The starting design is a 78-residue helical minibinder set against a bacterial DUF86 domain-containing protein. Nothing here has been measured: the structures and outcomes all come from a predictive model.

Target: MVFKRESIEDRLMKLDQALKVLEEYKSISWDKYQADIKIQWIIERGFIIIAEMVFDIGAHILSSIYREYCDEYEEIIKGVAGKQIISQNLAKGLEGFGGFRNVLIHEYVKLDAKKVYDALTAKLDILERFKKEIAEWVAKQG

Starting design: SREERERERRFFRELKRLALEYARTGDERYLDEMERLIRSAIAEGVLKGRPGVSPPELARIVAELYRLDVVARLRRRR

Computed backbone of the complex, before any changes:
């Protein structure tokens, strides 16, 4: 696999779009969130897109530059932090996001609306920072 | 409890197996089996279900999510 700047930039654009959609709902009350299944579907889908972009970006960098292939999504975050592609503080803030992604995908039938709501209110800032730190790293590669 | 976790693990293992078989074959009988598995899990208290989503709809969503996960893992290696 060859490092492709454009592939990362395309994924950053999709990540940004998804973050902007979720930002519109950042201040929603729990009562309104739990009462509206359409909002829940939007947020759940948004998080799936965000997770795919985050891990695709990390995996691409590790495999294309460092020839490293991770078996688990949490390893991708640790790997890019260990290569100083993202800060250690950002990596700490992303702890558990791989597990959250797995729940969204593999445990959809029992997905706890409260957990997704808590992520909506707690995780958007750290995901925005991931976008920014990757964009900064990409700019330095030019 | 330990027994509850074991029932849940068996449910998810079988659900994954059926979803992947549907993805490989296109055989609608795997979706029917997934629907029956989901209905049984709800009846037994292993699963609460999702508001506004029927068991056959859940089966189709789960099958699509597993298909997407396979594609994502393959893409990650490229």
């Amino acid at each position: 696999m060859v490092f492709k700047r454009e592939s990362i930039e395309d994924r950053l654009m999709k990540l940004d779009q998804a973050l902007k959609v979720l930002e519109e709902y950042k201040s929603i009350s729990w009562d309104k969130y739990q009462a509206d299944i359409k909002i829940q579907w939007i947020i759940e889908r948004g998080f799936i897109i965000i997770a795919e972009m985050v891990f695709d970006i990390g995996a691409h960098i590790l495999s294309s530059i460092y020839r490293e292939y991770c078996d688990e999504y949490e390893e991708i975050i640790k790997g890019v932090a260990g290569k100083q592609i993202i800060s250690q503080n950002l990596a700490k803030g992303l702890e558990g996001f791989g597990g959250f992604r797995n729940v969204l995908i593999h445990e959809y039938v029992k997905l706890d609306a409260k957990k997704v709501y808590d992520a909506l209110t707690a995780k958007l800032d750290i995901l925005e920072r991931f976008k920014k730190e990757i964009a900064e790293w990409v700019a330095k590669q030019g | 409890s330990r027994e509850e976790r074991e029932r849940e693990r068996r449910f998810f293992r079988e659900l994954k197996r059926l979803a992947l078989e549907y993805a490989r074959t296109g055989d609608e009988r795997y979706l029917d089996e997934m629907e029956r598995l989901i209905r049984s899990a709800i009846a037994e208290g292993v699963l609460k279900g999702r508001p506004g989503v029927s068991p056959p709809e859940l089966a189709r969503i789960v099958a699509e999510l597993y298909r997407l996960d396979v594609v994502a893992r393959l893409r990650r290696r490229r």

The binder's F11, F12 and L15 in helix 1, L47 in a loop and L58 in helix 3 gather around the target's loop residue V109. Binder R50, I61 and L65 meet neighboring target Y108. Farther along helix 3, binder Y66 and D69 hydrogen-bond to target H106. Each candidate is made from, and compared with, the incumbent, the best design so far. Swaps always refer to the binder.

What happens with L65P, in helix 3?

Result: The candidate ranks worse. Leucine rests against target I105 and Y108, and with proline the model cannot place the binder reliably. Proline lacks a backbone amide hydrogen, so it probably distorts the helix as well as removing that packing.

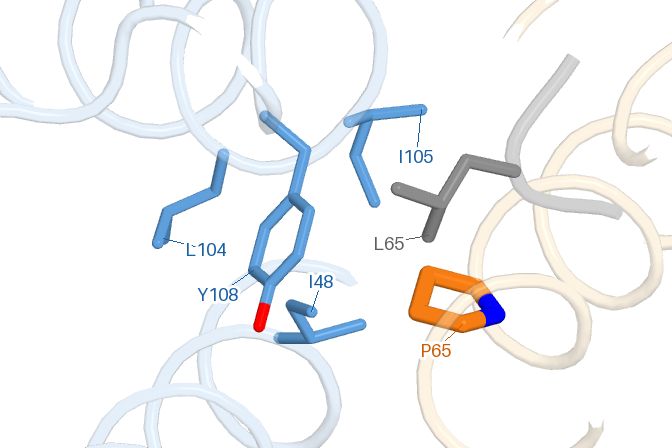
L65P near target I48, L104, I105 and Y108, with the old side chain gray, the new one orange and target residues blue. Here and below, any dashes link polar atoms that lie close in one sampled model; the text goes by what most predictions agree on, which may be fewer bonds.

How does F12M, in helix 1, fare?

Result: It ranks far higher and becomes the incumbent. Methionine touches the same target residues as phenylalanine, E107, V109 and K110, while binder Y66 gains a hydrogen bond to the backbone of target H106. A slimmer, flexible side chain may let the binder settle more closely.

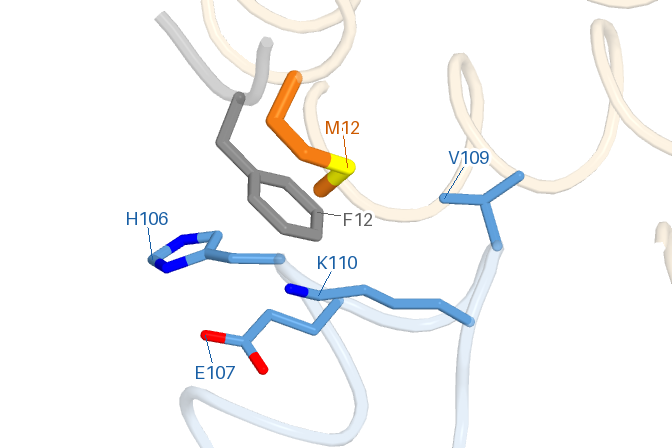
F12M beside target E107, V109 and K110.

Starting from the M12 design, what do L15M and L58Q do together?

Result: The pair is computed to be strongly unfavorable. Both leucines pack against target V109, L58 also against Y108, and no dependable binding arrangement remains. Polar glutamine may suit this hydrophobic patch poorly, but the two effects cannot be separated.

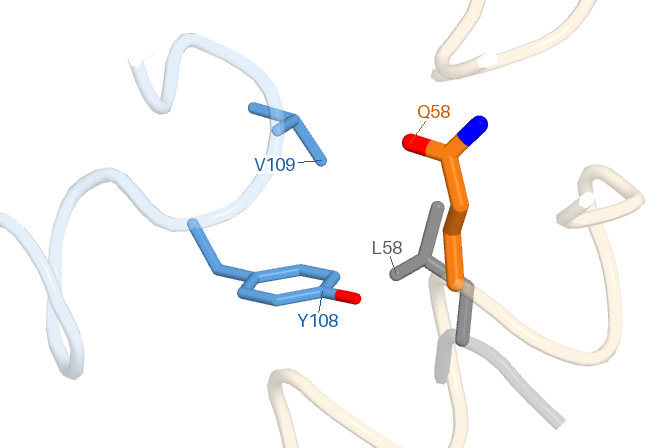
L58Q beside target Y108 and V109.

What follows from D69Q, in helix 3?

Result: By the model, the candidate is much less likely to bind. Aspartate forms a salt bridge with target R101 and hydrogen bonds with target Y73 and H106. Neutral glutamine keeps only the packing against target I105, and binder R50 loses part of its hold on target Y108. The negative charge appears to anchor this polar cluster.

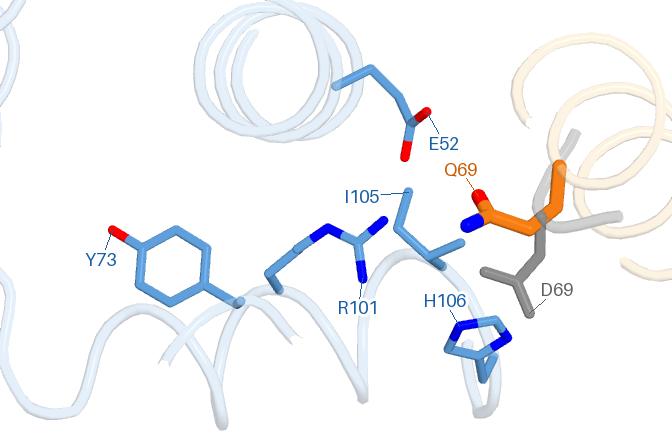
D69Q among target Y73, R101, I105 and H106.

How do M12R and R76Y compare with the incumbent?

Result: They rank far lower. Arginine at 12 keeps none of methionine's steady contacts with the target loop. Near the binder's end, tyrosine extends a contact with target A59 to M1, D56 and H60. Those gains may not repay the loss at 12, though neither swap is tested alone.

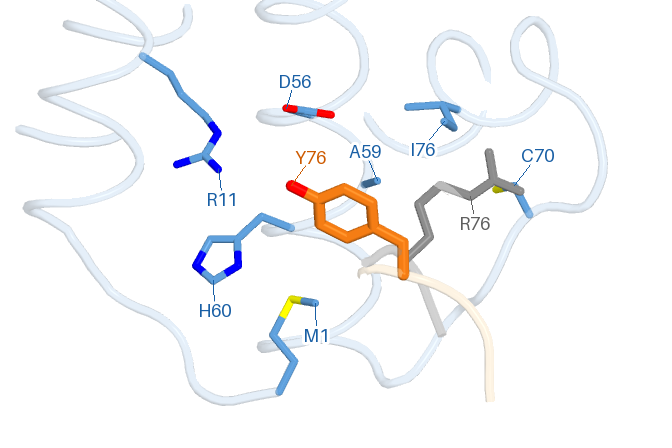
R76Y near target M1, D56, A59 and H60.

What about L58F by itself?

Result: It ranks far worse. Leucine fits against target Y108 and V109, whereas phenylalanine leaves the binder's placement uncertain. Both are hydrophobic, which suggests that size and shape matter here too.

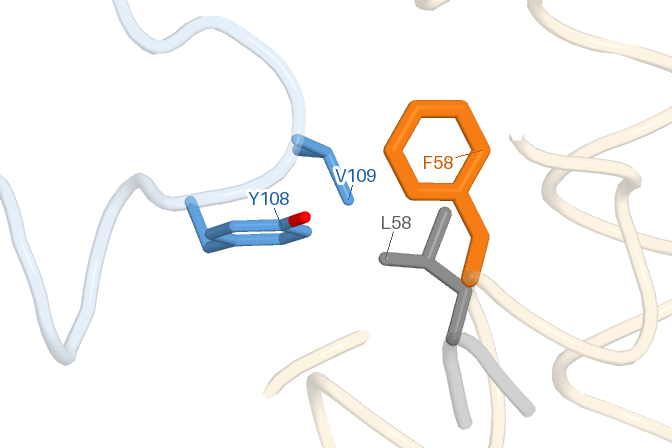
L58F beside target Y108 and V109.

What is the effect of L15G with L68K?

Result: The combination is computed to be highly unfavorable. L15 touches target V109 and L68, in helix 3, touches target E52, but the new complex is too uncertain to read. Glycine removes a side chain and tends to weaken helices, which could outweigh any attraction between lysine and E52.

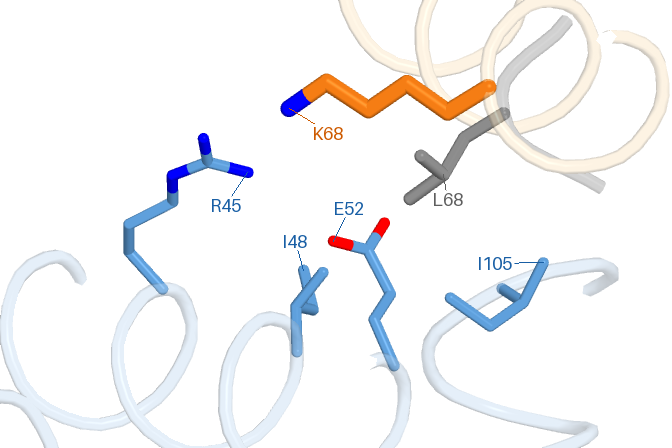
L68K near target R45, I48, E52 and I105.

How does the binder's loop respond to R50Y?

Result: The candidate ranks much lower. Arginine forms a salt bridge with target E44, hydrogen-bonds to the side chain and backbone of Y108, and packs against Y108, V109 and L111. Tyrosine touches target I37 and Y108 and hydrogen-bonds to E44, but apparently cannot replace arginine's charge and multiple donors.

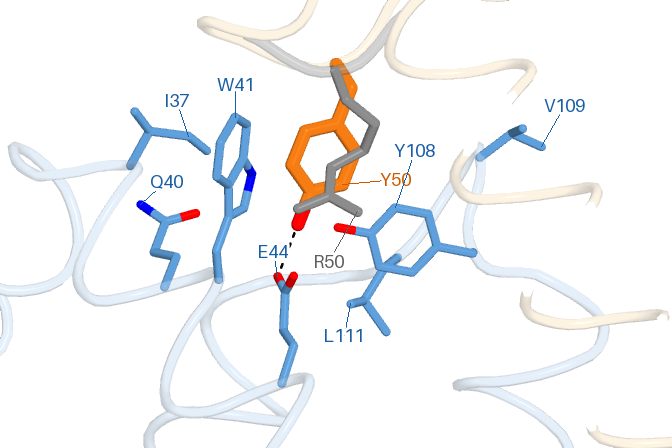
R50Y among target I37, E44, Y108, V109 and L111.

What do V62F and D69E do in helix 3?

Result: Together they rank far worse. V62 only grazes target V109, while D69 holds the cluster around target R101. With both enlarged, the model finds no convincing way to seat the binder. Crowding is plausible, but this pair cannot show where.

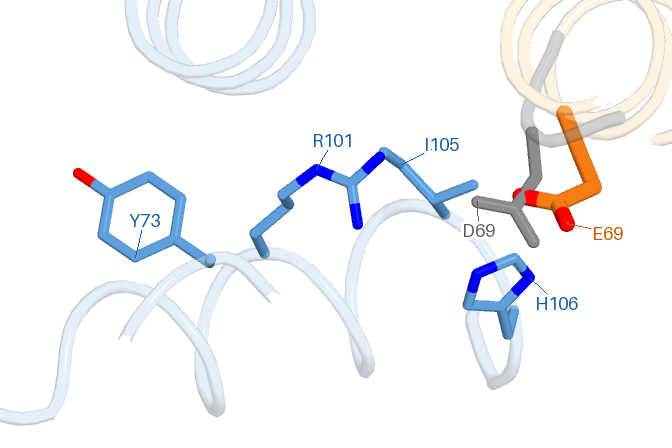
D69E among target Y73, R101, I105 and H106.

What happens when M12F accompanies V70L?

Result: Binding is much less likely, by the model. Phenylalanine keeps the same partners, but binder Y66 trades its hydrogen bond to the backbone of target H106 for one to the side chain. Neither residue at 70 steadily touches the target. Given the earlier F12M comparison, the reversal is the likelier cause.

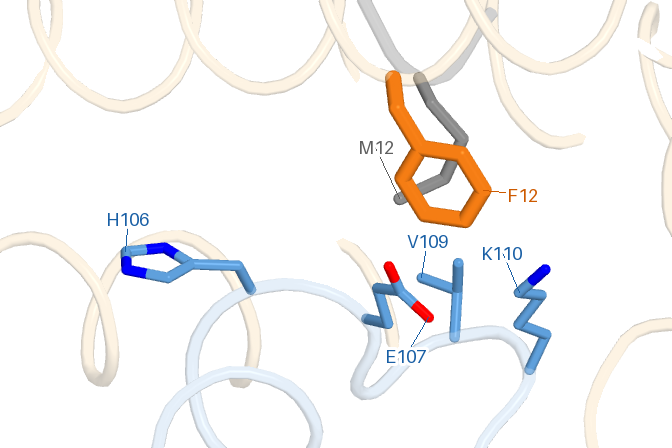
M12F beside target H106, E107, V109 and K110.

How does D69E fare alone?

Result: It ranks worse. Glutamate keeps the salt bridge to target R101 and the hydrogen bond to target Y73, but loses the hydrogen bond to H106 and the packing on I105. With the D69Q result, this suggests that both aspartate's charge and its short reach matter.

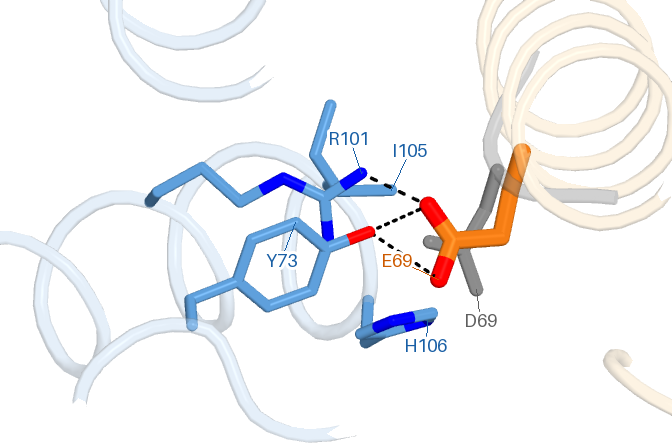
D69E with target Y73, R101, I105 and H106.

What comes of V53I, in the loop, with L68F?

Result: The candidate ranks better and takes over as incumbent. Isoleucine keeps valine's contact with target W41 and adds Y108. Phenylalanine keeps target E52 and adds I48 and I105, while binder V62 now packs against target V109. Both larger side chains seem to cover available hydrophobic surface, though their shares of the gain are unknown.

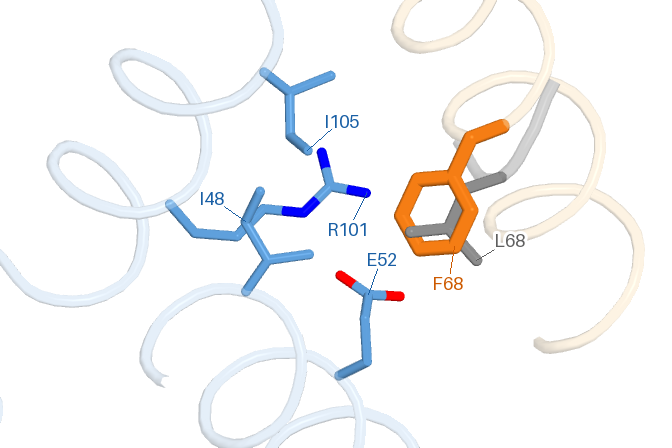
L68F among target I48, E52 and I105.

With M12, I53 and F68 in place, what does L47V do?

Result: The ranking is essentially unchanged, and the incumbent stays. Shorter valine keeps target K110 but no longer reaches V109, and binder R50 loses its hydrogen bond to the backbone of target Y108. These contacts appear dispensable in this setting.

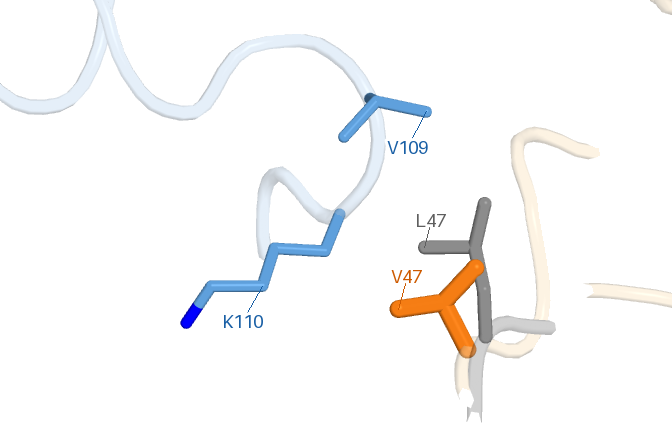
L47V beside target V109 and K110.

How does M12F fare with F68R?

Result: The pair ranks far lower. Arginine gains a salt bridge to target E52, but gives up packing on I48 and I105 and approaches the positive target R45. Phenylalanine at 12 keeps its partners, while binder Y66 again loses its bond to the target backbone. Either swap could be responsible.

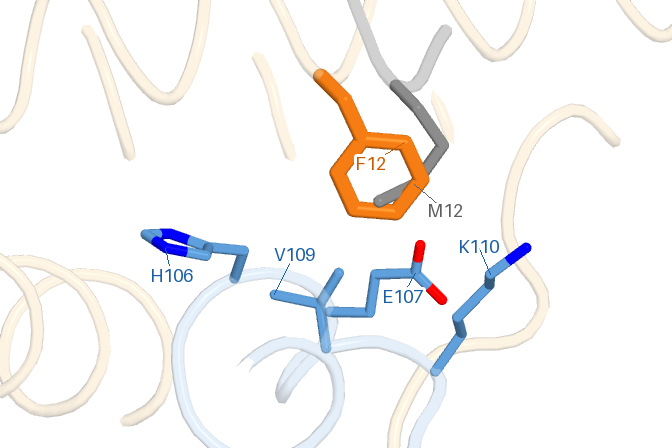
M12F near target H106, E107, V109 and K110.

And M12F with F68A?

Result: This pair is computed to be very unfavorable. Position 12 keeps its partners, but alanine merely brushes target E52, leaving I48 and I105. Binder L47, I53 and V62 also lose contacts with the target loop. Lost bulk may matter, but M12F again obscures the contribution of position 68.

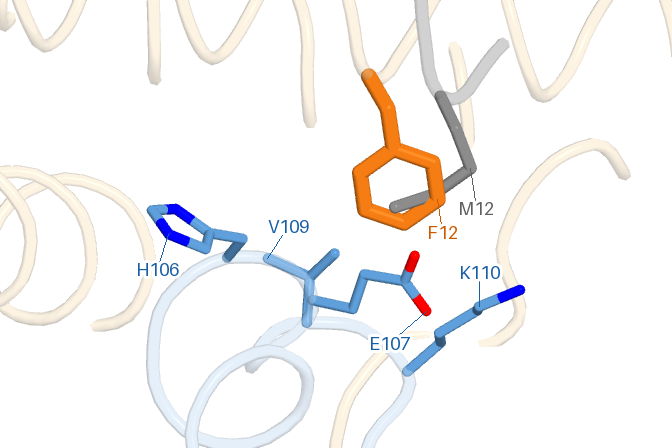
M12F with target H106, E107, V109 and K110.

What do Y66N and R73H do in helix 3?

Result: The candidate ranks much worse. Asparagine loses tyrosine's hydrogen bond to the backbone of target H106 and scarcely reaches the surface. Histidine loses arginine's bond to the backbone of target D71 and its packing on target Y73. The binder shifts, perhaps because the two shorter side chains leave this end poorly supported.

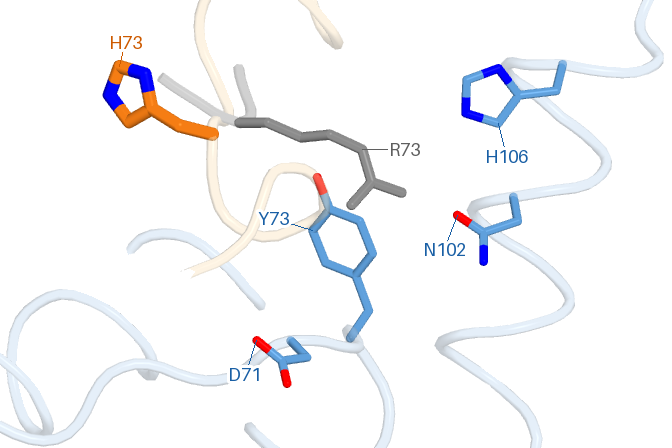
R73H near target D71, Y73, N102 and H106.

What is the outcome of E57I with R73K, both in helix 3?

Result: The pair ranks higher and becomes the incumbent. Position 57 has no steady target contact before or after. Lysine only skims target Y73 and H106, giving up arginine's hydrogen bond but also its closeness to the positive target R101. Elsewhere, binder I38, I53 and V62 gain packing on target V109, I37 and Y108, respectively. Reduced repulsion or better seating may help, but the contacts do not single out either swap.

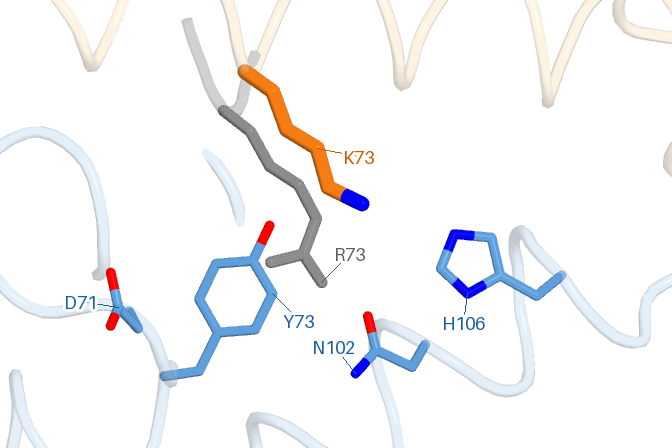
R73K near target D71, Y73, N102 and H106.

The best design carries F12M, V53I, E57I, L68F and R73K. It ranks far better than the start, and its predicted interface is confident.

Final design: SREERERERRFMRELKRLALEYARTGDERYLDEMERLIRSAIAEGVLKGRPGISPPILARIVAELYRFDVVAKLRRRR

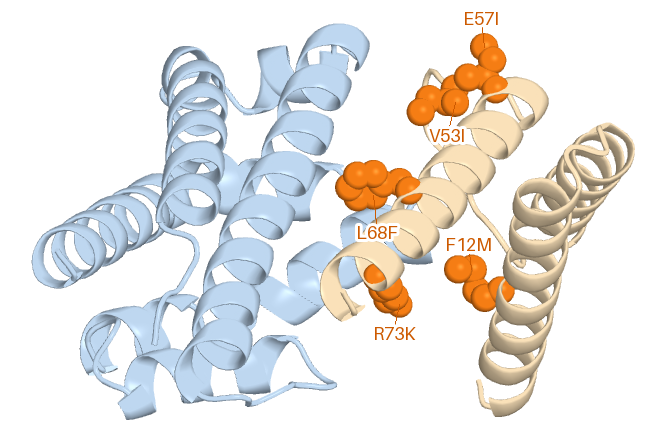
The final complex, with the target pale blue, the binder pale orange and side chains that differ from the start as orange spheres.

For this target, the predictions favor a closely fitted hydrophobic wrap around Y108 and V109. On the binder, that means methionine rather than phenylalanine at 12 and leucine at 58 and 65, supported by L15 and V62. Position 47 tolerates valine. I53 and F68, favorable as a pair, extend the packing over target I37, W41, I48 and I105.

The predictions also favor precise polar anchors: binder R50 linking target E44 and Y108, and binder D69 linking target R101 and H106. Binder Y66 reaching the backbone of target H106 accompanies the better designs, and I57 with K73 is favored as a pair.

The swaps to avoid, by the model, are proline at 65, an aromatic ring at 50 or 58, and a neutral or longer replacement for D69. Charged, polar or very small residues at the hydrophobic positions also fare poorly, although that evidence comes from paired swaps.